An antibody against the thioredoxin family protein from Sutterella faces a chemically mixed site. Nonpolar side chains lie among acidic and small polar ones, spread over helices, loops and strands. The antibody must cover the nonpolar patches while compensating the polar groups for the water they lose.

The target sequence is MSDSRAILELTRRIASGSPVFLFFSGSWCGACRAMKPLFLSAAKNHSARAEFAVADIEEATYLAADCGVSSLPAIVFFKGGEDVDMLAGRFAAGELEAFITRMLA

The starting antibody Fv is VH: EVQLVESGGGLVKPGGSLRLSCAASGFTISDYWMSWVRQTPEKRLEWVATIGYLKGRTYFPDSVQGRFTISRDNAKNSLYLQMNSLRAEDTAVYYCARDGLRGYGGGLDSWGQGTTVTVSS VL: DIVMTQTPLSLSVTPGQPASISCKSSQSLLNGFGLNNLNWYLQKPGQSPQLLIYLASKRASGVPDRFSGSGSGTDFTLKISRVEAEDVGVYYCLQSLGQRLTFGGGTKVEIK

The predicted pose of the binder on its target:
């Protein structure tokens, strides 16, 4: 129930149109463990311009389905209540920065 | 208290149409994935429609695709199932269900009492 | 379509004894996230179905510890460690892979 409340509140912020980068992760996912520090580091640098959130896939499967995510890891950018684009799989820090810059342009 | 109340069932001839309604209370319907599931006279459970919350995408099994539509009215906190071109095999009790564990599929944790649809010549 | 096969069709159990219900799918229920899209429901006499187990092995809120789910891929089991009178009804498994839902045919559980 408590994890479901966090996803509910995130979904409401997305629906309100706020810019959100959402990292879909699973505790058992090796690539997720490797990529998550890059995501969190980028969040520190860009948090004034968008919300950066991490979702456990066991609590976010329907949200992932709703925006076309089929494997982990994935980062989806939402703006205006719409999933705009995604960065899927392993990525380098430069790829992540380019993605964030492009979405916030 | 979460409640779901279905209505609109009845007797209809093959080829006919019905619109089922589901009034929700105790939660905001647009915050959840919502589904219709039917139970046949043989007691089989069959999924018939789902609507998502973010974009409102809809999903149907092949057996009803193109004949049924699902929608919601957020102002009335209600879910609808429009059933067209009805067939005898559509005879069932129709349940409205909420996915209360919104992070995974098929976690239908709240169900209404059902409304009966009978398709018979 | 994914076919879900439940066995047995019915089960008559002495109170306090264990029960086991099998559900098999025609294809793997693991999704691209590595999660098993298999749930278990109980429909008690005169009631709507209620969720017991999700993601193959996780208990829904308020479900007693005597219910447990296990399995992966195509073979899944629901176990009741000690059947009580309130556990009578029809049990259904449900697959939800790809946002398409298919129920098993049901297993009726009664008390001897």
């Amino acid at each position: 129930m408590s994890d479901s409340r966090a996803i509910l509140e995130l979904t409401r912020r997305i629906a309100s149109g706020s810019p959100v980068f959402l990292f879909f992760s699973g505790s058992w996912c090796g690539a997720c463990r490797a990529m998550k520090p890059l995501f969190l580091s980028a969040a520190k640098n860009h948090s004034a311009r968008a919300e950066f959130a991490v979702a456990d896939i066991e609590e976010a499967t329907y949200l992932a389905a709703d925006c076309g995510v089929s494997s982990l890891p994935a980062i989806v950018f939402f703006k205006g209540g719409e999933d705009v684009d995604m960065l899927a799989g392993r990525f380098a820090a430069g790829e992540l920065e380019a993605f964030i810059t492009r979405m916030l342009a | 208290e979460v409640q779901l109340v279905e209505s609109g069932g009845g007797l209809v001839k093959p080829g006919g149409s019905l619109r089922l309604s589901c009034a929700a209370s105790g939660f905001t319907i647009s915050d959840y994935w919502m589904s219709w599931v039917r139970q046949t006279p043989e007691k089989r459970l069959e999924w018939v429609a789902t609507i998502g919350y973010l974009k409102g995408r809809t999903y149907f099994p092949d057996s009803v695709q193109g004949r049924f539509t699902i929608s919601r009215d957020n102002a009335k906190n209600s879910l609808y199932l429009q059933m067209n071109s009805l067939r005898a095999e559509d005879t069932a009790v129709y349940y409205c269900a909420r996915d209360g564990l919104r992070g995974y599929g098929g976690g239908l944790d709240s169900w209404g009492q059902g409304t009966t649809v009978t398709v018979s010549s | 379509d994914i076919v879900m096969t439940q066995t047995p069709l019915s089960l008559s159990v002495t109170p306090g004894q264990p029960a086991s219900i099998s559900c098999k799918s025609s294809q793997s229920l693991l999704n691209g996230f590595g999660l098993n899209n298999l749930n278990w429901y109980l429909q008690k006499p005169g009631q709507s179905p209620q969720l017991l187990i999700y993601l193959a092995s996780k208990r829904a809120s308020g479900v007693p510890d005597r219910f447990s789910g296990s399995g992966s891929g195509t073979d899944f089991t629901l176990k009741i460690s000690r059947v009580e009178a309130e556990d009578v009804g029809v049990y259904y498994c449900l697959q939800s892979l790809g946002q398409r839902l298919t129920f098993g045919g049901g297993t009726k559980v009664e008390i001897k």

All structures and binding outcomes here come from computation, not from experiment. Residues are numbered sequentially along each chain, rather than by an antibody numbering scheme. Each variant is made from and compared with the parent, the best design so far, which is initially the starting Fv.

## Light-chain F33I

Light-chain Phe33, in CDR-L1, packs against target Ile57, Ala64 and the loop from Val69 to Leu72. With F33I, predicted affinity is lower, and no reliable binding pose emerges. Isoleucine is also hydrophobic, but its smaller, branched side chain probably cannot cover the surface that the flat ring does.

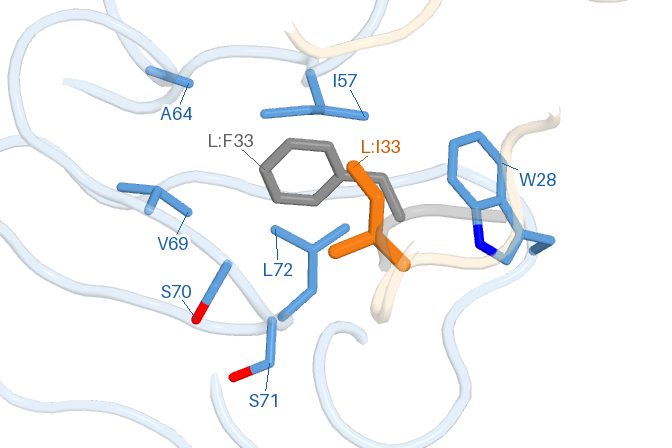
Light-chain F33I near target Ile57, Ala64 and Val69 to Leu72, with the old side chain gray, the new one orange and target residues blue. Each close-up shows one of several predicted models, with close polar atoms joined by dashes; the text goes by what most predictions agree on, which may be fewer bonds.

## Heavy-chain R102D

R102D reverses the charge of a CDR-H3 residue that only grazes target Ser4, Leu8, Thr11, Glu59 and Tyr62. The substitution is predicted to be harmless but brings no gain, so the parent stays.

Heavy-chain Asp102 hydrogen bonds to target Ser4, and heavy-chain Tyr53 gains a bond to the backbone of target Leu63. Meanwhile, heavy-chain Gly103 loses its backbone bond to target Glu59, and light-chain Leu55 leaves target Glu58. These changes may simply cancel.

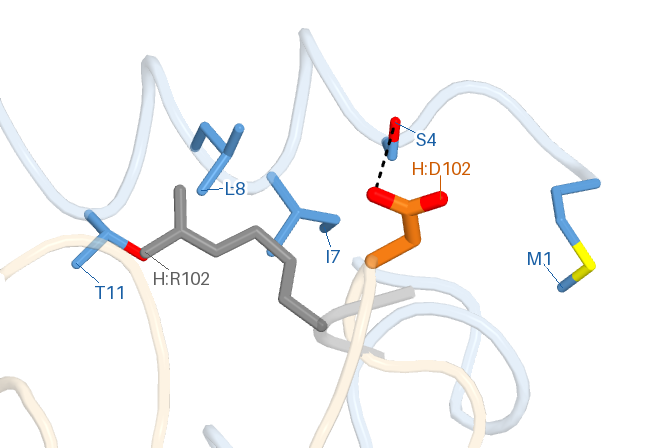
Heavy-chain R102D near target Ser4, Leu8 and Thr11.

## Heavy-chain L54N with light-chain L55N

Heavy-chain Leu54, in CDR-H2, packs against target Ile14 and Phe78, and its backbone hydrogen bonds to target Asp66. Light-chain Leu55, in CDR-L2, rests on target Glu58. Changing both to asparagine is expected to reduce affinity, and the complex cannot be modelled with confidence. Short polar amides may be poor replacements for leucine packing, although the two effects cannot be separated.

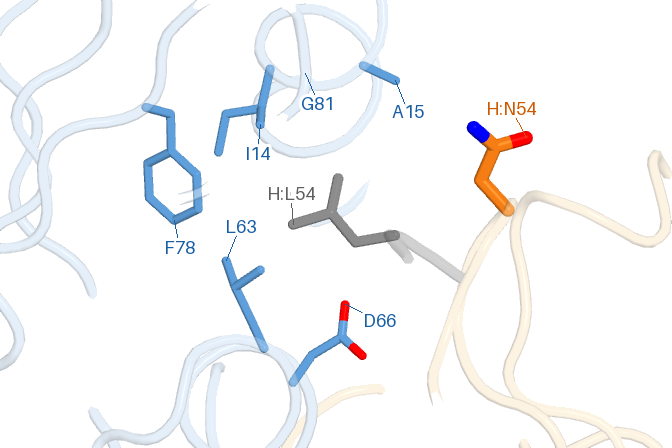
Heavy-chain L54N near target Ile14, Asp66 and Phe78, with the variant laid onto the parent's pose.

## Heavy-chain G103Y with light-chain F33L

Heavy-chain Gly103, in CDR-H3, uses its backbone to hydrogen bond with target Glu59, Ala60 and Thr61. G103Y adds a ring there, while F33L removes the light-chain ring that lies against target Ile57, Ala64 and Val69 to Leu72. The pair is computed to be unfavorable and leaves the pose uncertain. Tyrosine could obstruct the close backbone approach, and leucine could share isoleucine's poor coverage; either might suffice.

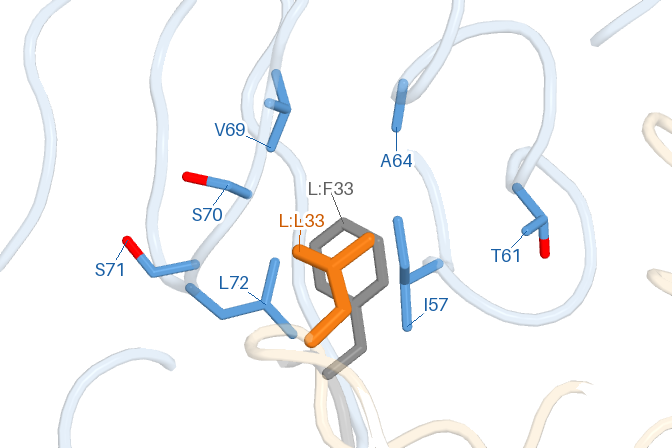
Light-chain F33L near target Ile57, Ala64 and Val69 to Leu72.

## Light-chain L101Y

Light-chain Leu101, in CDR-L3, has no persistent contact with the target. The L101Y variant ranks about level with the parent and is not retained. Tyrosine finds no steady partner either, and light-chain Leu55 loses its packing on target Glu58. A larger side chain apparently adds little when the target is out of reach.

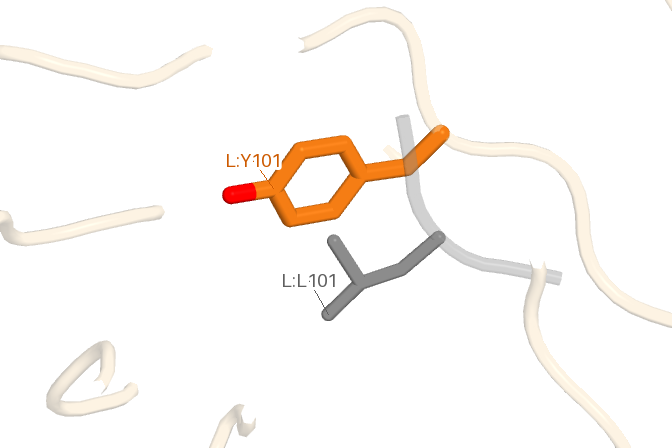
Light-chain L101Y, with no target residue close enough to be drawn.

## Heavy-chain G100H

G100H adds a side chain to a CDR-H3 glycine that makes no steady target contact. This is predicted to be harmful, and no dependable pose is found. Lost contacts cannot explain the result. Glycine permits tight turns and close packing, so histidine may distort the loop that presents neighboring residues to the target.

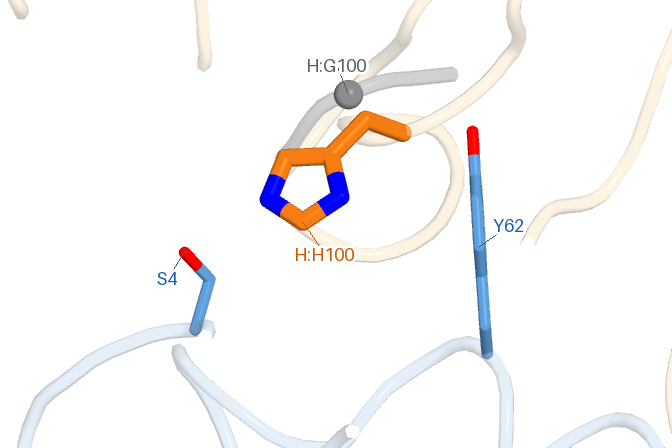
Heavy-chain G100H near target Ser4 and Tyr62.

## Heavy-chain L54V with light-chain K58I

L54V shortens the heavy-chain side chain that packs on target Ile14 and Phe78. K58I replaces a light-chain CDR-L2 lysine that forms a salt bridge with target Glu58. Together they rank worse than the parent, with no convincing pose. Valine has less reach than leucine, and isoleucine cannot pair with a carboxylate, but the cost cannot be assigned to either alone.

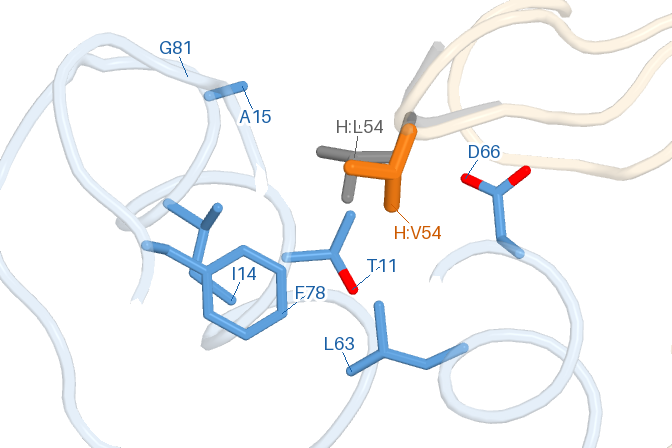
Heavy-chain L54V near target Ile14, Asp66 and Phe78.

## Heavy-chain K55S

Heavy-chain Lys55, in CDR-H2, forms salt bridges with Glu82 and Asp83 on a target strand. Predicted affinity falls with K55S, and the binding geometry becomes uncertain. Serine can hydrogen bond, but it is probably too short to engage these residues and so offers nothing in place of the salt bridges.

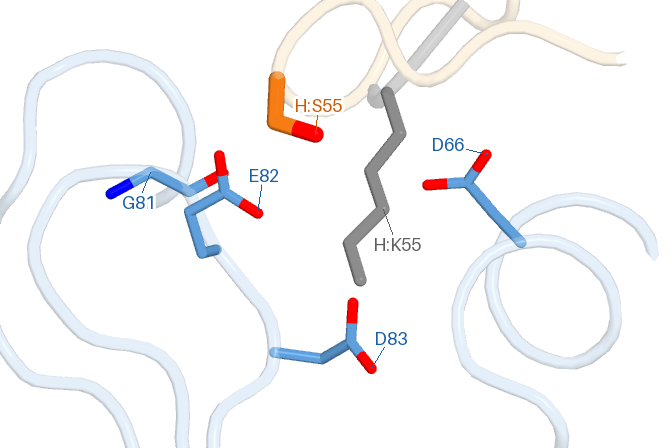
Heavy-chain K55S near target Glu82 and Asp83.

## Heavy-chain R57N

Heavy-chain Arg57, also in CDR-H2, hydrogen bonds to the backbone of target Asp66. R57N is computed to be neutral, and the parent is kept. Asparagine only brushes target Asp66, which suggests that the original bond contributes little, perhaps because water can satisfy the same groups.

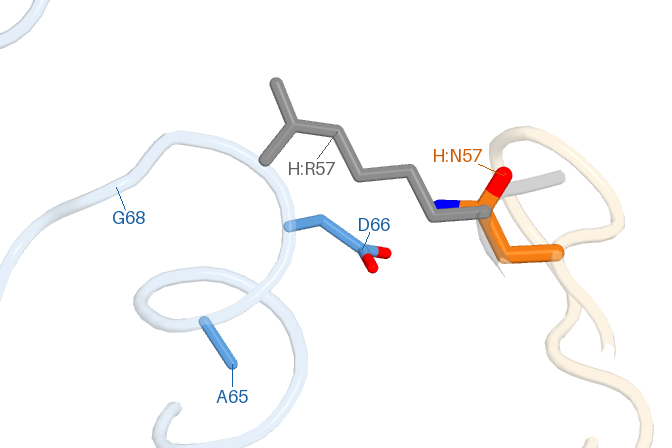
Heavy-chain R57N near target Ala65 and Asp66.

## Heavy-chain L54R

L54R puts a long, charged side chain in place of the leucine that contacts target Ile14, Phe78 and Asp66. Predicted affinity is essentially unchanged, so the substitution is not carried forward.

Arginine packs on target Asp66 and Phe78, forms salt bridges with target Asp66 and Asp83, and hydrogen bonds to the backbone of target Gly81. However, packing on target Ile14 disappears, as do the bonds from heavy-chain Arg57 and Gly103 to the backbones of target Asp66 and Glu59, respectively. The new polar contacts seem only to repay these losses.

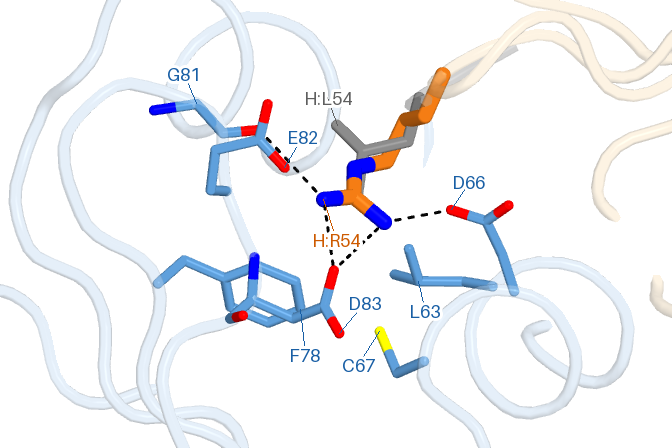
Heavy-chain L54R near target Asp66, Phe78, Gly81 and Asp83.

## Heavy-chain D31V

Heavy-chain Asp31, in CDR-H1, packs on Leu8 and Arg12 of the target's first helix and forms a salt bridge with that arginine. D31V is expected to reduce affinity, and it yields no trustworthy pose. Valine might suit target Leu8, but it removes the charge partner of target Arg12, which is the likely cost.

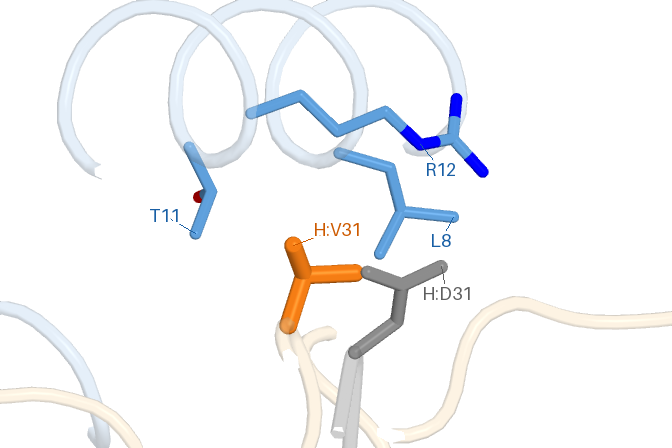
Heavy-chain D31V near target Leu8 and Arg12.

## Heavy-chain G103K

G103K places lysine at the glycine whose backbone bonds to target Glu59, Ala60 and Thr61. The variant ranks worse, and its pose is unresolved. Although a positive charge might complement the nearby target glutamates, both side chains tried here accompany a predicted loss. The position probably needs glycine's small size or backbone freedom.

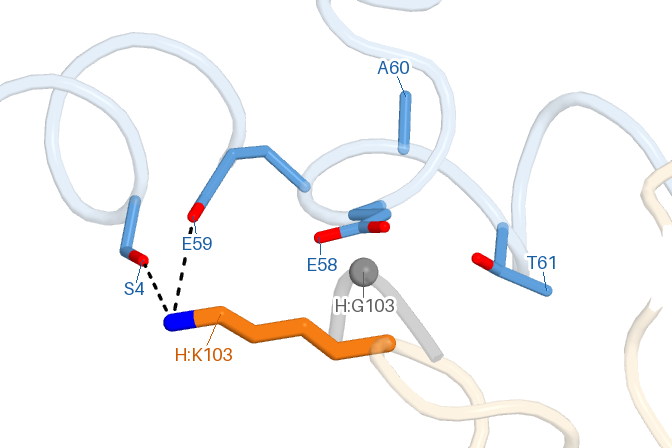
Heavy-chain G103K near target Glu58, Glu59, Ala60 and Thr61.

## Heavy-chain W33T with K55H

Heavy-chain Trp33, in CDR-H1, packs against target Tyr62 and Asp66, while heavy-chain Lys55 pairs with target Glu82 and Asp83. Combining W33T and K55H is predicted to be harmful and gives no reliable complex. Threonine lacks the indole's broad surface, and histidine is shorter than lysine and mostly uncharged at neutral pH. Either change, or both, could be responsible.

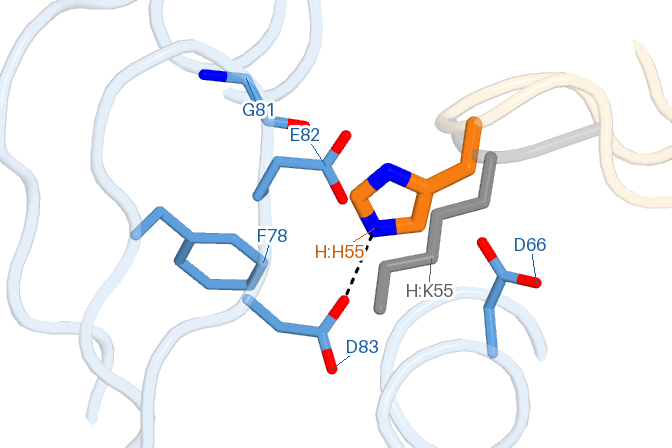
Heavy-chain K55H near target Glu82 and Asp83.

## Heavy-chain Y59N with Y104L

Y59N and Y104L replace lightly engaged heavy-chain tyrosines. The first, in CDR-H2, grazes target Ala65; the second, in CDR-H3, grazes target Glu58, Thr61 and Tyr62. The combination is computed to be unfavorable, with no well-defined pose. Such slight contacts hardly explain the loss, though one or both rings may support the antibody's loops.

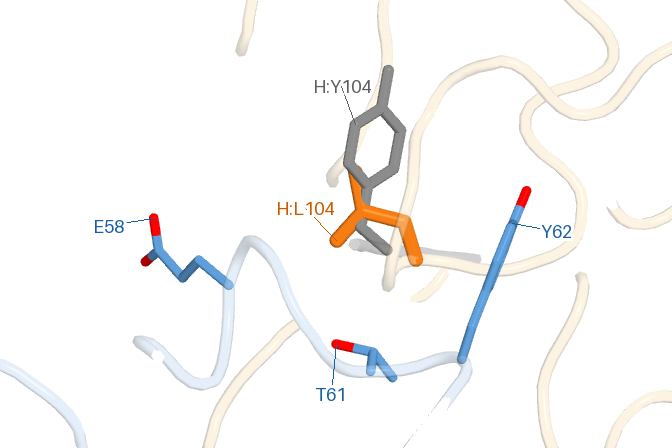
Heavy-chain Y104L near target Glu58, Thr61 and Tyr62.

## Heavy-chain Y53D with light-chain G32E

Heavy-chain Tyr53, in CDR-H2, packs on target Thr11, and light-chain Gly32, in CDR-L1, lies in marginal contact with target Ser70 and Ser71. Y53D and G32E introduce a carboxylate at each position. The pair is expected to enhance affinity greatly, and this variant becomes the parent.

Light-chain Glu32 now packs on target Ser70, while light-chain Phe33 loses contact with target Ala64. Heavy-chain Asp53 sits near the like charge of target Asp66, an arrangement that is normally repulsive. These contacts do not account for so large a gain. Added packing or a subtle reseating of CDR-H2 may contribute, but neither substitution is tested alone.

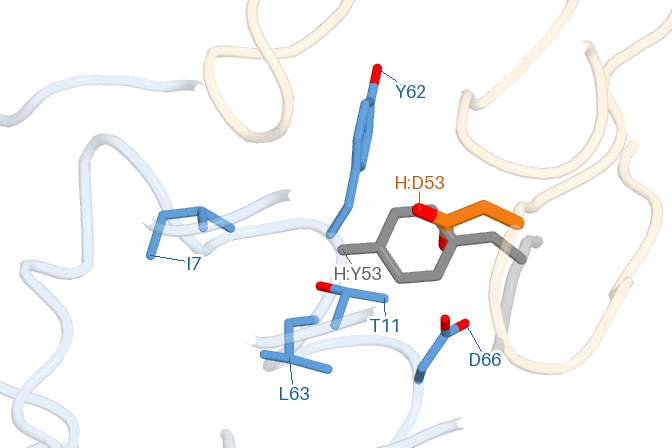
Heavy-chain Y53D near target Thr11, Tyr62, Leu63 and Asp66.

## Light-chain L35Y

In the new parent, light-chain Leu35 of CDR-L1 packs against target Trp28 and Glu58. Predicted affinity is lower with L35Y. Tyrosine keeps contact with target Glu58 but packs on target Ile57 instead of Trp28. The longer, rigid ring may fit this space less well than leucine does.

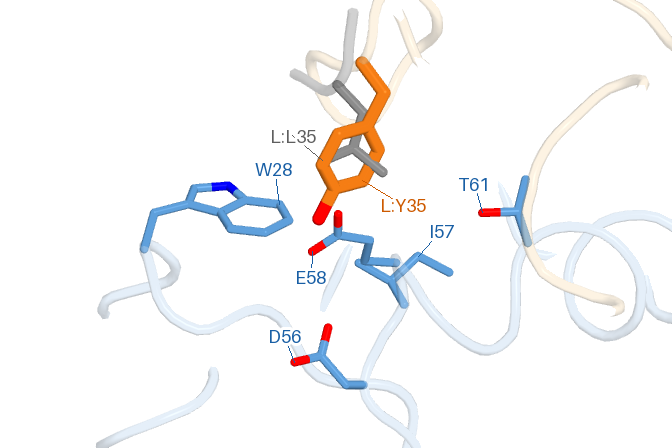
Light-chain L35Y near target Trp28, Ile57 and Glu58.

## Heavy-chain L54K

Heavy-chain Leu54 now packs on target Ile14 and Ala15. L54K ranks far worse than the parent, and no credible pose remains. Lysine may give up nonpolar packing without reproducing the compensating bonds of arginine's guanidinium group. Arginine was tested in the earlier parent, however, so the changed surroundings could also explain the difference.

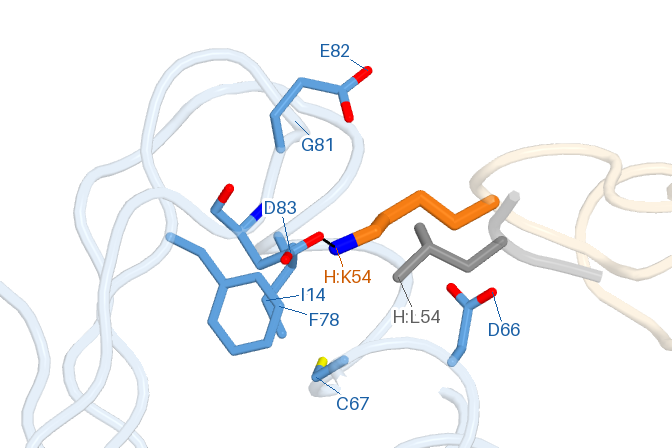
Heavy-chain L54K near target Ile14, Asp66, Phe78 and Asp83.

## Heavy-chain K55Y

In this parent, heavy-chain Lys55 packs on target Asp66 and retains its salt bridges with target Glu82 and Asp83. K55Y is computed to be strongly favorable, and the variant becomes the parent.

Tyrosine packs against target Asp66, Glu82 and Asp83, and hydrogen bonds to both the side chain and backbone of Asp83. Light-chain Phe33 also regains contact with target Ala64. Exposed salt bridges often yield little net energy, so a rigid ring that packs and hydrogen bonds can plausibly outperform lysine. Serine and histidine, tried in the earlier parent, may lack the reach to do the same.

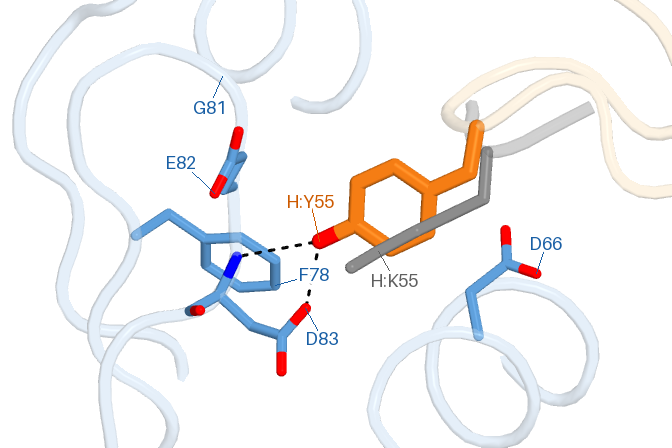
Heavy-chain K55Y near target Asp66, Glu82 and Asp83.

## The resulting design

The best design carries heavy-chain Y53D and K55Y and light-chain G32E. It ranks far better than the starting Fv, and its interface is predicted with moderate confidence.

Its sequence is VH: EVQLVESGGGLVKPGGSLRLSCAASGFTISDYWMSWVRQTPEKRLEWVATIGDLYGRTYFPDSVQGRFTISRDNAKNSLYLQMNSLRAEDTAVYYCARDGLRGYGGGLDSWGQGTTVTVSS VL: DIVMTQTPLSLSVTPGQPASISCKSSQSLLNEFGLNNLNWYLQKPGQSPQLLIYLASKRASGVPDRFSGSGSGTDFTLKISRVEAEDVGVYYCLQSLGQRLTFGGGTKVEIK

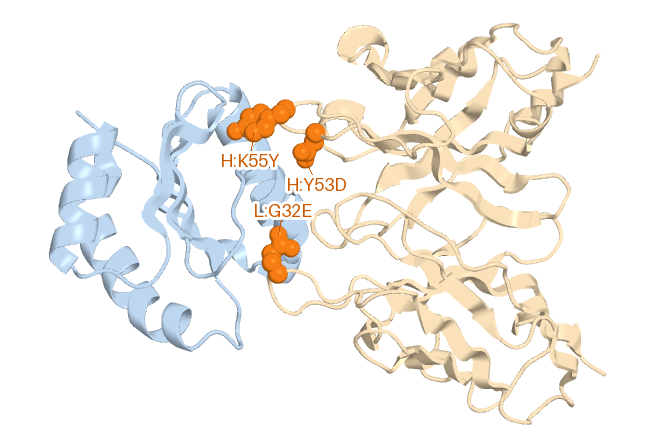
The final complex, with the target pale blue, the antibody pale orange and side chains that differ from the start as orange spheres.

## What the predictions favor

On the light chain, the predictions favor an aromatic ring at position 33, against target Ile57, Ala64 and Val69 to Leu72, and leucine over tyrosine at position 35. Light-chain Leu55 and Lys58 meet target Glu58, although neither is tested alone. Light-chain Glu32 and heavy-chain Asp53 are supported only as a pair.

On the heavy chain, they favor an acid at position 31 opposite target Arg12, leucine at 54 against target Thr11, Ile14 and Ala15, and tyrosine at 55 to pack and hydrogen bond at target Asp83. Heavy-chain Trp33, Asp99 and the backbone of Gly106 engage target Tyr62 throughout the best design's model, but their individual contributions are untested. Glycine is preferred at heavy-chain positions 100 and 103, where CDR-H3 seems to need room or flexibility. Heavy-chain positions 57 and 102 and light-chain position 101 tolerate the substitutions tried, without predicted benefit.

The changes to avoid are adding bulk at those glycines, trading the light-chain Phe33 ring for an aliphatic side chain, and removing a salt bridge with nothing to replace it. Although the site is acidic, added positive charge brings no predicted gain at the positions tried. The models instead favor side chains with the shape and reach to pack against the target while satisfying its polar groups.